Interviewer: The target is a CheW-like domain-containing protein from Chromatiaceae, possibly just one domain of it. The binder is an 81-residue minibinder.

Target sequence: MTELEQLIQSHQQRAFPPPDGAARREQWLGELTQLLSELQEQLIAAGVPQDNIRLLEVPLNEDVLGFYEAPGLCVRIGTSEVVFQPKGARIIGALGRLCVIGPRGRAKLIADVDDNGEKDAPPLHHTQAWRWFVYPEQERGGQFLLTKDSLAHLLKLVLG

Starting binder sequence: SEELLDKKAERLEELIEAVEKEFKDSEQYKELFKILKELLKGWKNPERRRELLDKIDEFEDQNIIENTESTRRLFRFLRRQ

Predicted starting complex, target first:
Amino acid sequence: MTELEQLIQSHQQRAFPPPDGAARREQWLGELTQLLSELQEQLIAAGVPQDNIRLLEVPLNEDVLGFYEAPGLCVRIGTSEVVFQPKGARIIGALGRLCVIGPRGRAKLIADVDDNGEKDAPPLHHTQAWRWFVYPEQERGGQFLLTKDSLAHLLKLVLG
Amino acid sequence: SEELLDKKAERLEELIEAVEKEFKDSEQYKELFKILKELLKGWKNPERRRELLDKIDEFEDQNIIENTESTRRLFRFLRRQ
Repeated sequence: MTELEQLIQSHQQRAFPPPDGAARREQWLGELTQLLSELQEQLIAAGVPQDNIRLLEVPLNEDVLGFYEAPGLCVRIGTSEVVFQPKGARIIGALGRLCVIGPRGRAKLIADVDDNGEKDAPPLHHTQAWRWFVYPEQERGGQFLLTKDSLAHLLKLVLG
Repeated sequence: SEELLDKKAERLEELIEAVEKEFKDSEQYKELFKILKELLKGWKNPERRRELLDKIDEFEDQNIIENTESTRRLFRFLRRQ
């Protein structure tokens, strides 16, 4: 694409902007809130006392989305602590990202709507429930889908 | 397996070429293209591959990358390695 074509396309895109940053932020926060609610529910069912789970407010500043606060979790398990810290929705080829931080390691949670192939991109207006994938920081290629069954695997990665 | 690693290198080269075609003269992505060329060259070395994938993650964290079909496909591939 030539410089002239890029300039013209840029001005045409200003007339038809992408979806509102507030709407995109609202979708990200809704899906994030649902993920954290499900995690909290599973941890309580597994025996973590409710008082050992604390909701965090994490300030984020992202291009297009602006400045906003996003929820996270701080979970005490015995003498250890696991933090689910939102990192943002601006990530190429995915819908959102969290860092999961424990005493023995870290992992990323990265959201996607479909894993049917490398050719497909998530739609701009996501009406499907997001799927969350665990990417261990110390083991490239070891990613897996986060489920009720795999939550234990995620916690073992970060707690040891 | 060695065969799977070779197939992934071929796929990576295709994905890099698509992004290069779209953004060939972009000063914004010049550093990214240098890292990607080194990644393809060092693909068979696990330690070098990890180091370069980490550098690409850092580039993504520090830079705004335009969200196009080619960049989306490349970064989905890289993330799974």

What kind of site does the binder sit on?

Designer: CheW-like domains are best known from bacterial chemotaxis signalling. Here the modelled site centers on a target loop with two exposed greasy residues, Ile91 and Ile92. Around it lie basic residues, including Arg97 and Arg140, and acidic ones, including Asp112 and Asp115. The starting binder brings two helices and the loop between them. In helix 3, Asp54 and Asp57 pair with target Arg140, and Asp61 with target Arg97. In helix 4, Phe75 rests on target Ile92, while Arg76 pairs with target Asp112 and Asp115. Everything here, structures and outcomes alike, is computed; nothing has been measured.

Interviewer: The first trial is Ile65Leu. Does it make this a weaker binder?

Designer: Ile65 sits in the loop between helices 3 and 4, against target Ile92. No, a stronger one is predicted, by a plain margin. Leu65 still covers Ile92. The two side chains are equally greasy but differently branched, so the gain is probably one of fit. Leu65 joins the parent sequence.

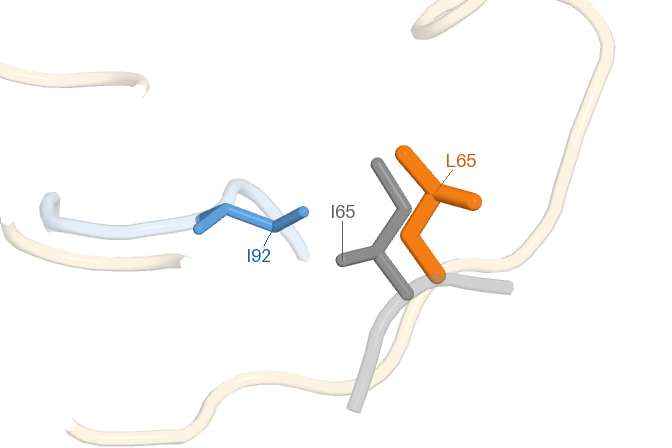
Close-up of Ile65Leu, with the old side chain gray, the new one orange and target Ile92 blue. Only one of the repeated predictions is pictured each time, with dashes for its possible hydrogen bonds; the description keeps to bonds found in a majority of the models.

Interviewer: Next is Glu69Asp. Enhancing, neutral or detrimental?

Designer: Glu69, in helix 4, has no steady contact with the target. Neutral, by prediction. Asp69 ends up near target Asp120, a like charge, but the mutation only shortens an acid that was doing little there. The parent sequence keeps Glu69.

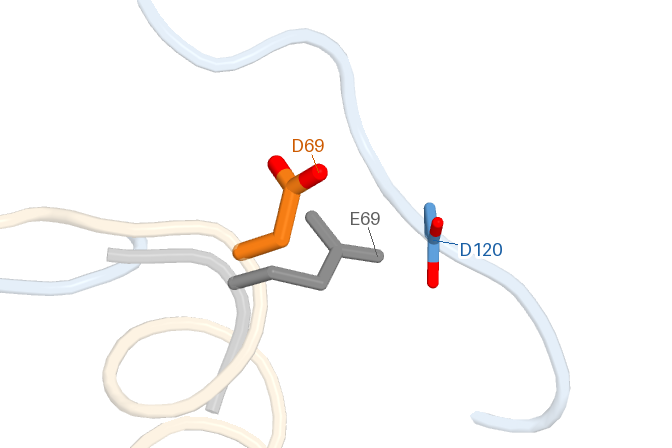
Close-up of Glu69Asp with target Asp120.

Interviewer: If we make Gln81Val, do we lose affinity?

Designer: Gln81 is the binder's last residue, and its backbone hydrogen-bonds with the backbone of target Gly141. No, predicted affinity is kept. Val81 only grazes target Arg140 and Gly141, and binder Arg79 no longer packs on target Ile110. This chain end probably contributes little. The parent sequence stays as it was.

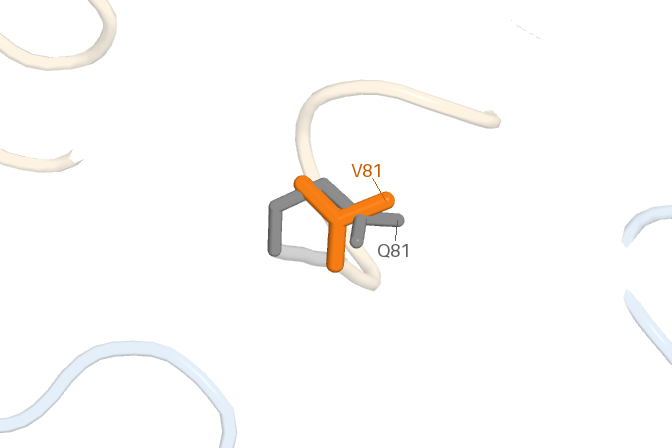
Close-up of Gln81Val, with no target residue close enough to be drawn.

Interviewer: Now Asn67Ser. Is that variant an improvement over the parent sequence?

Designer: Asn67 is in the same loop as Leu65 and packs on target Ile92. Yes, a plain improvement is predicted. Ser67 touches target Ile92 and Ala94, its side chain hydrogen-bonds to the backbone of Ala94, and its backbone pairs with that of Ile91. The binder also shifts: Tyr29 and Glu60 now reach Ile92, while Asp57 gives up a salt bridge with target Lys108. A small polar side chain seems to suit this spot. Ser67 is carried forward.

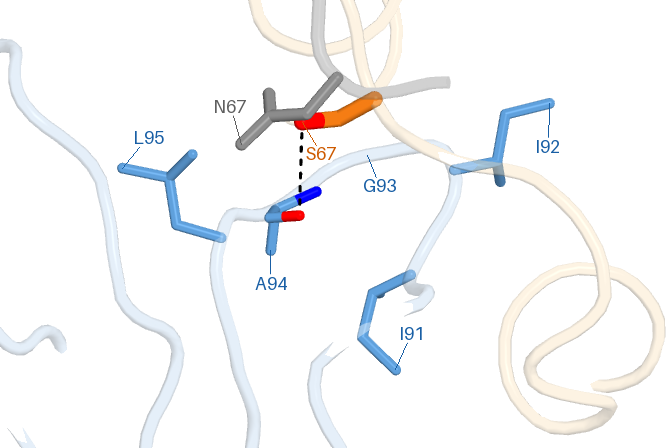
Close-up of Asn67Ser, the old binder laid onto the new pose, with target Ile91, Ile92, Gly93, Ala94 and Leu95.

Interviewer: Phe75Lys comes next. Does it weaken the binder?

Designer: Phe75, in helix 4, lies on target Ile92 and Gly93. Yes, it is predicted to be far weaker. The model no longer settles on a dependable placement, so there are no new contacts worth reading. The likely reason is that a charged lysine is a poor partner for a greasy isoleucine. Phe75 stays in the parent sequence.

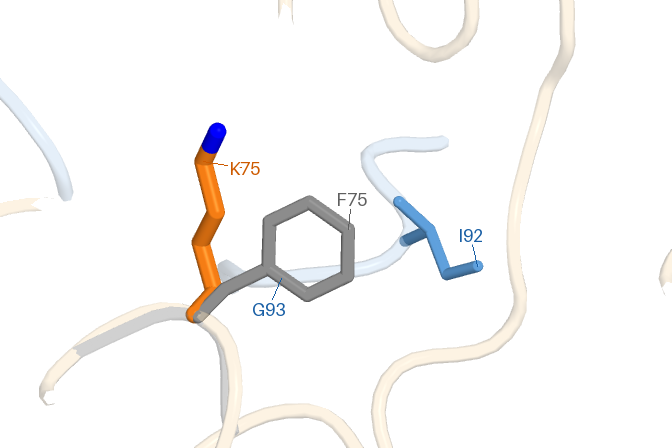
Close-up of Phe75Lys, the variant laid onto the earlier design's pose, with target Ile92 and Gly93.

Interviewer: How would you classify Arg73Asp?

Designer: Arg73, also in helix 4, makes only slight contact with target Asp120. Detrimental, and strongly so, by prediction. Asp73 has no steady contact, and the binder shifts, with Tyr29 and Glu60 losing their packing on target Ile92. Placing a negative charge near an acidic patch is probably unfavorable. The parent sequence keeps Arg73.

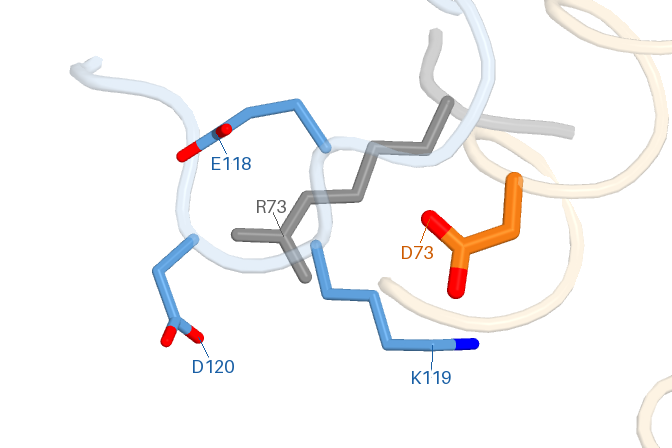
Close-up of Arg73Asp with target Glu118, Lys119 and Asp120.

Interviewer: Then a double, Glu60Met + Ser67Tyr. Do we lose affinity?

Designer: Glu60, near the end of helix 3, packs on target Ile91 and Ile92, and its side chain hydrogen-bonds to the backbone of Gly93. Ser67 has the Ala94 contacts described earlier. Yes, predicted affinity falls a long way. Met60 still packs on Ile92. Tyr67 spreads over target Gly93, Ala94, Leu95 and Leu124 and hydrogen-bonds to Asp112. Those added contacts may not repay the lost hydrogen bonds of Glu60 and Ser67, but the trial can't say which mutation does the harm. Neither is kept.

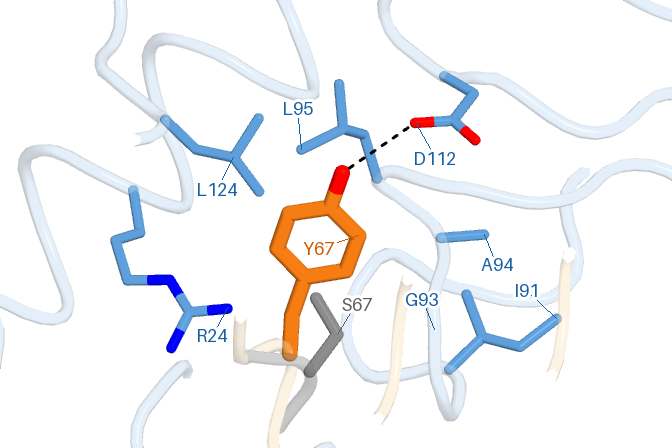
Close-up of Ser67Tyr from the Glu60Met + Ser67Tyr trial, with target Arg24, Ile91, Gly93, Ala94, Leu95, Asp112 and Leu124.

Interviewer: Is Glu66Asp an improvement?

Designer: Glu66, in the connecting loop, forms salt bridges with target Arg24 and Arg90. No, it is predicted to be on par. Asp66 holds both salt bridges, and keeping the negative charge is probably what matters. The parent sequence retains Glu66.

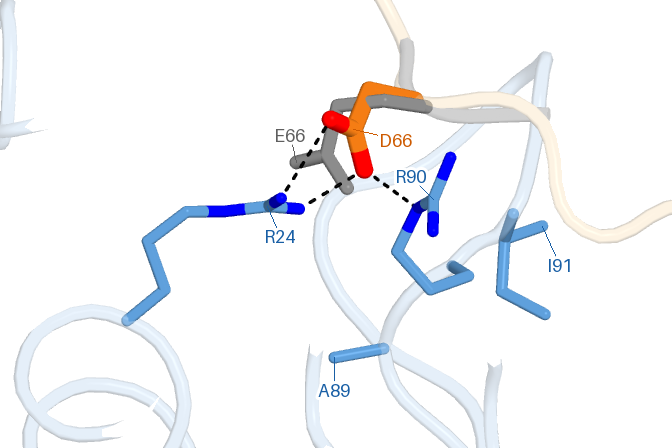
Close-up of Glu66Asp with target Arg24, Ala89, Arg90 and Ile91.

Interviewer: Leu53Met swaps one greasy residue for another. Does it make a weaker binder?

Designer: Leu53, in helix 3, packs against target Arg140. Yes, far weaker, by prediction. Met53 hardly meets Arg140, and two hydrogen bonds elsewhere disappear: Glu60 to the backbone of target Gly93, and the backbone of Leu78 to Arg140. Methionine's longer, unbranched shape may fit less well, though the contacts don't fully account for so large a drop. Leu53 stays.

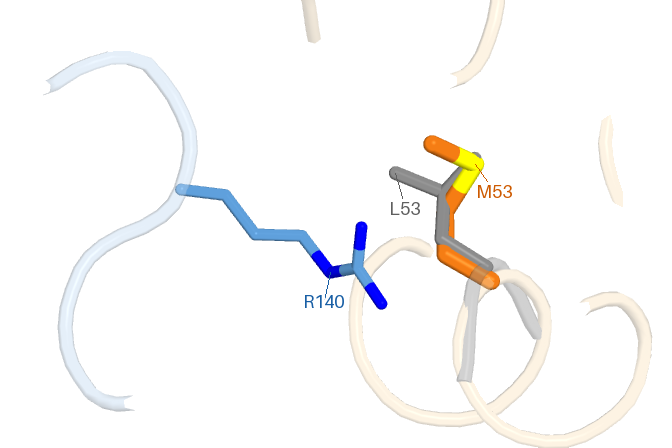
Close-up of Leu53Met, the old binder laid onto the new pose, with target Arg140.

Interviewer: Another double: Ser67Phe + Phe75Tyr. Enhancing, neutral or detrimental?

Designer: Ser67 still has its hydrogen bond to Ala94, and Phe75 still covers target Ile92 and Gly93. Detrimental, by a large predicted margin. Phe67 gains broad packing on target Phe16, Pro17, Gly93, Ala94, Leu95 and Leu124, while Tyr75 keeps only Ile92. One plausible cost is that phenylalanine's side chain cannot replace serine's hydrogen bond. The blame can't be divided between the two, and the parent sequence is unchanged.

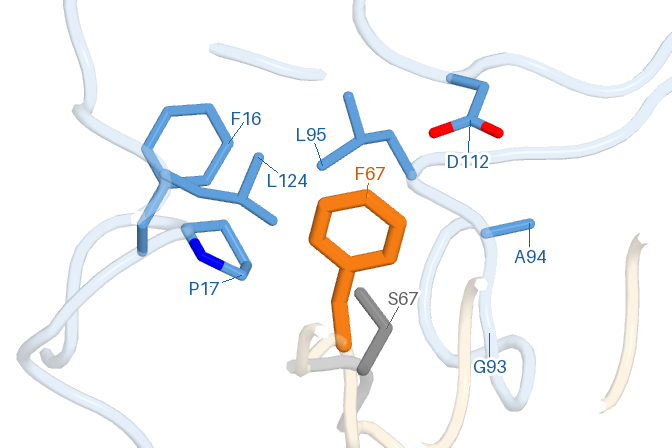
Close-up of Ser67Phe from the Ser67Phe + Phe75Tyr trial, with target Phe16, Pro17, Gly93, Ala94, Leu95, Asp112 and Leu124.

Interviewer: Back to position 66, with Glu66Ile. Do we lose affinity?

Designer: Glu66 is the residue bridging target Arg24 and Arg90. Yes, predicted affinity falls sharply. Ile66 merely brushes target Ile92, and the whole binder shifts. An uncharged side chain cannot pair with those two arginines, which is the likeliest reason. Glu66 remains.

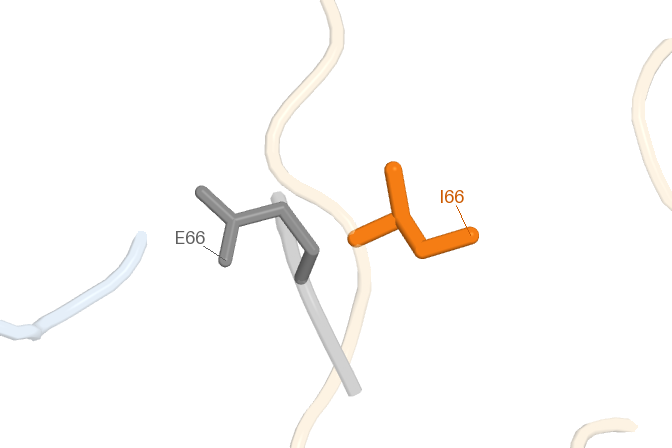
Close-up of Glu66Ile, the old binder laid onto the new pose, with no target residue close enough to be drawn.

Interviewer: Leu65Ile puts the original residue back, now beside Ser67. Is it better than the parent sequence?

Designer: Leu65 packs on target Ile92, and its backbone hydrogen-bonds with those of Ile91 and Ile92. No, it's a large step backward, by prediction. Ile65 still packs on Ile92, but the backbone pairing is gone and the binder shifts, costing Tyr29 its contact with Ile92. This agrees with the first trial: the shape of leucine seems to fit better here. Leu65 stays.

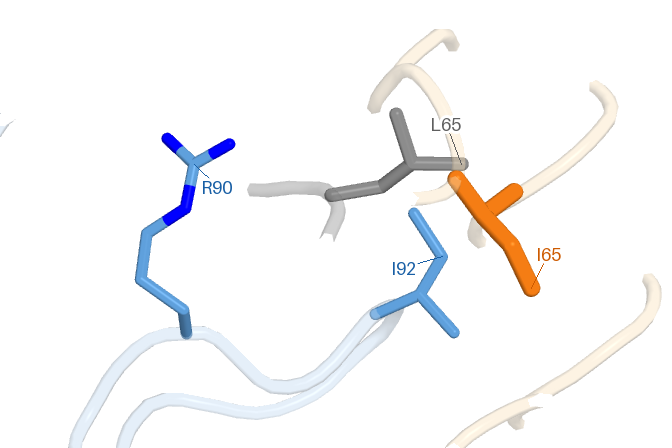
Close-up of Leu65Ile with target Arg90 and Ile92.

Interviewer: Arg73Val returns to another earlier position. Does it weaken the binder?

Designer: Arg73 has just that slight touch on target Asp120. No, predicted binding is unchanged. Val73 makes no steady contact. Set beside Arg73Asp, this suggests that losing the positive charge is tolerable, and that adding a negative one is the problem. The parent sequence keeps Arg73.

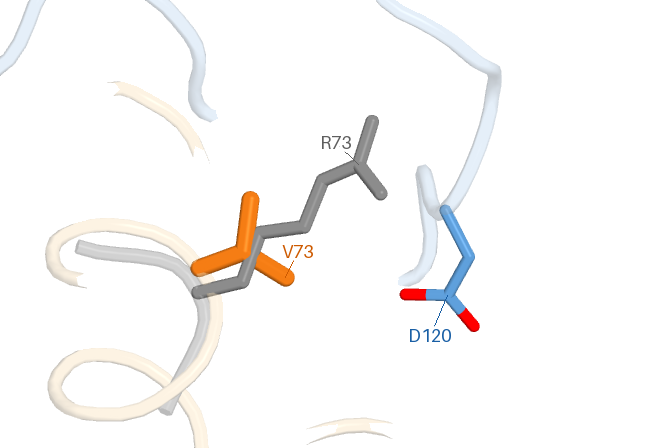
Close-up of Arg73Val with target Asp120.

Interviewer: Now Ile64Gln + Arg80Glu. How do you classify that pair?

Designer: Ile64 begins the connecting loop, and only its backbone is engaged, hydrogen-bonding to target Arg90. Arg80, near the end of helix 4, packs on target Gln143. Enhancing, and by a large predicted margin. Gln64 keeps the backbone bond, adds side-chain hydrogen bonds to the backbones of target Asn61 and Asp63, and packs on Glu62. Glu80 still packs on Gln143. A polar side chain at 64 can use polar surroundings that isoleucine cannot, but no trial separates the two mutations, so the credit is shared. Both enter the parent sequence.

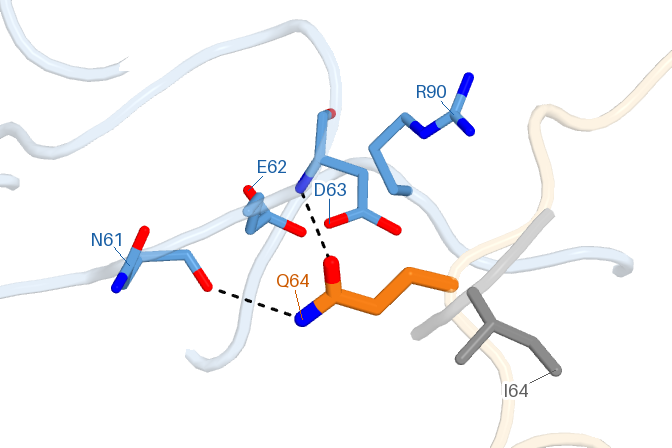
Close-up of Ile64Gln from the Ile64Gln + Arg80Glu trial, with target Asn61, Glu62, Asp63 and Arg90.

Interviewer: If we make Phe59Trp, do we lose affinity?

Designer: Phe59, in helix 3, just grazes target Ile92. Yes, the predicted loss is large. Trp59 actually packs more fully on Ile92, yet Glu60 loses its hydrogen bond to the backbone of Gly93. The extra bulk may disturb its neighbors. Phe59 is retained.

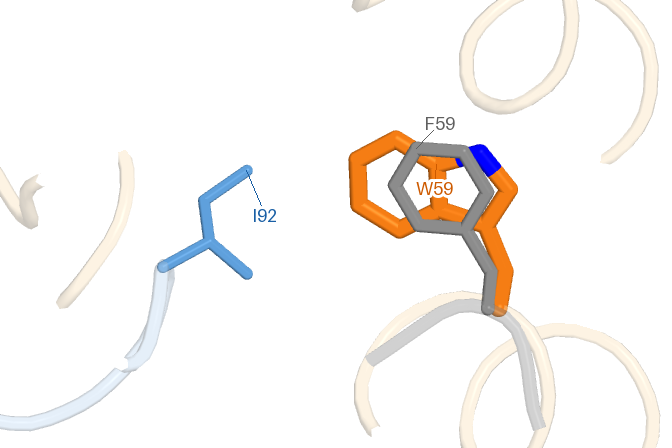
Close-up of Phe59Trp with target Ile92.

Interviewer: Is Arg76Gln an improvement?

Designer: Arg76, in helix 4, now packs on target Phe133, with the acidic Asp112 and Asp115 in the same region. No, it's a step backward, by a plain predicted margin. Gln76 barely reaches Asp112, and Leu65 loses its backbone pairing with Ile91. Giving up a positive charge near those acids is a likely cost. Arg76 stays.

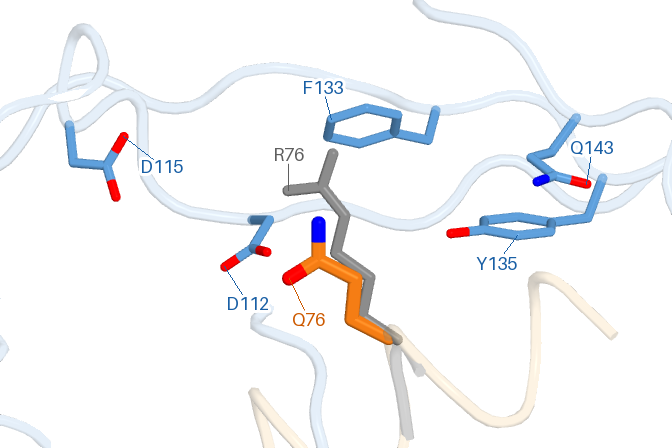
Close-up of Arg76Gln with target Asp112, Asp115, Phe133, Tyr135 and Gln143.

Interviewer: Glu69His, then. Does it make a weaker binder?

Designer: Glu69 still has no steady target contact. No, predicted binding is unchanged. His69 packs on target Asp115, Asp120 and Ala121 and hydrogen-bonds to the backbone of Asp120, while Arg73 picks up contacts with Glu118 and Lys119. The contacts don't explain why all this brings no gain. The parent sequence keeps Glu69.

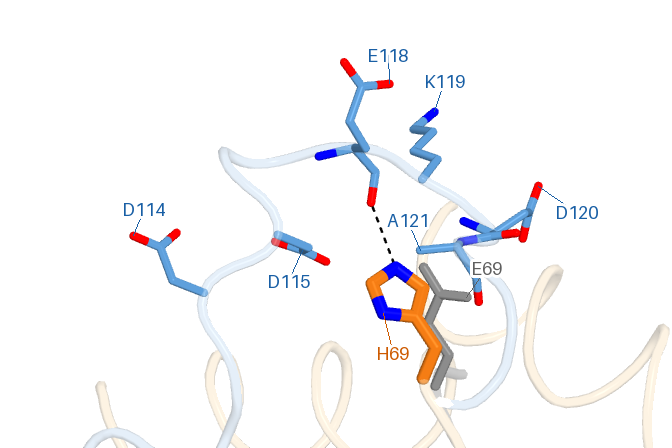
Close-up of Glu69His with target Asp114, Asp115, Glu118, Lys119, Asp120 and Ala121.

Interviewer: And Glu80Leu?

Designer: Glu80 packs on target Gln143. Detrimental, strongly so, by prediction. Leu80 packs on the same Gln143, so the contacts don't explain the drop; losing a charged, polar side chain may matter. Glu80 stays.

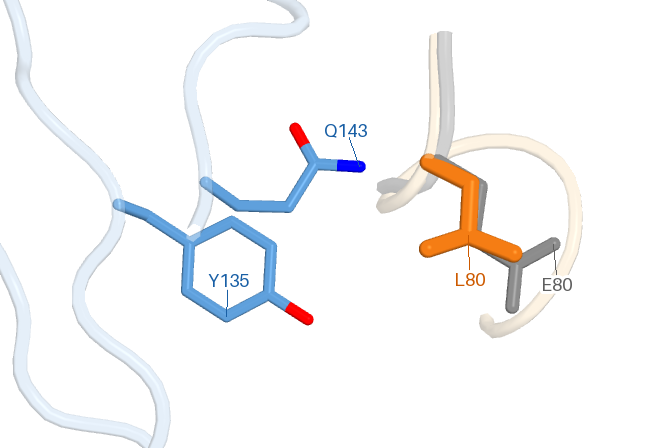
Close-up of Glu80Leu, the old binder laid onto the new pose, with target Tyr135 and Gln143.

Interviewer: Which design stands as the overall best?

Designer: The parent sequence from the Ile64Gln + Arg80Glu trial. It carries Ile64Gln + Ile65Leu + Asn67Ser + Arg80Glu and is predicted to bind far better than the start.

Final binder sequence: SEELLDKKAERLEELIEAVEKEFKDSEQYKELFKILKELLKGWKNPERRRELLDKIDEFEDQNQLESTESTRRLFRFLREQ

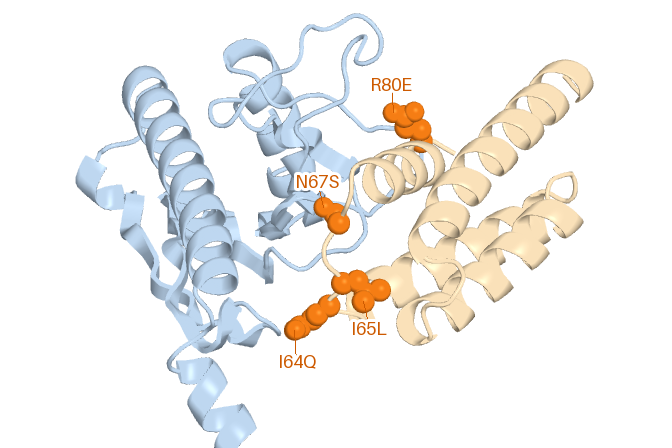
The whole final complex, target pale blue and binder pale orange, with the side chains that differ from the start as orange spheres.

Interviewer: So what does this target want from a binder?

Designer: The predictions favor a greasy center over target Ile92, with leucine at 65 and phenylalanine at 75. Lysine at 75 fares badly, and leucine beats isoleucine at 65 in both directions. Leu53 against Arg140 and Phe59 are also best left alone, since even greasy replacements cost a lot.

Around that center, charge should complement the target. An acid at 66, long or short, answers Arg24 and Arg90, and isoleucine there does not. Asp54, Asp57 and Asp61 face Arg140 and Arg97 in the final model, though no trial tests them. Arginine is favored at 76, near the target's acids. At 73, arginine and valine do equally well, but aspartate is to be avoided.

In the loop, small and polar looks best at 67: serine beats asparagine, while tyrosine and phenylalanine fail only in company with other mutations, so the case against them is weaker. Glutamine at 64 and glutamate at 80 are favored as a pair. At 80, glutamate clearly outdoes leucine, but its edge over arginine is never tested alone.

Positions 69 and 81 tolerate the changes tried. And more contact is not always better: Trp59 and His69 both add some, and neither is predicted to help.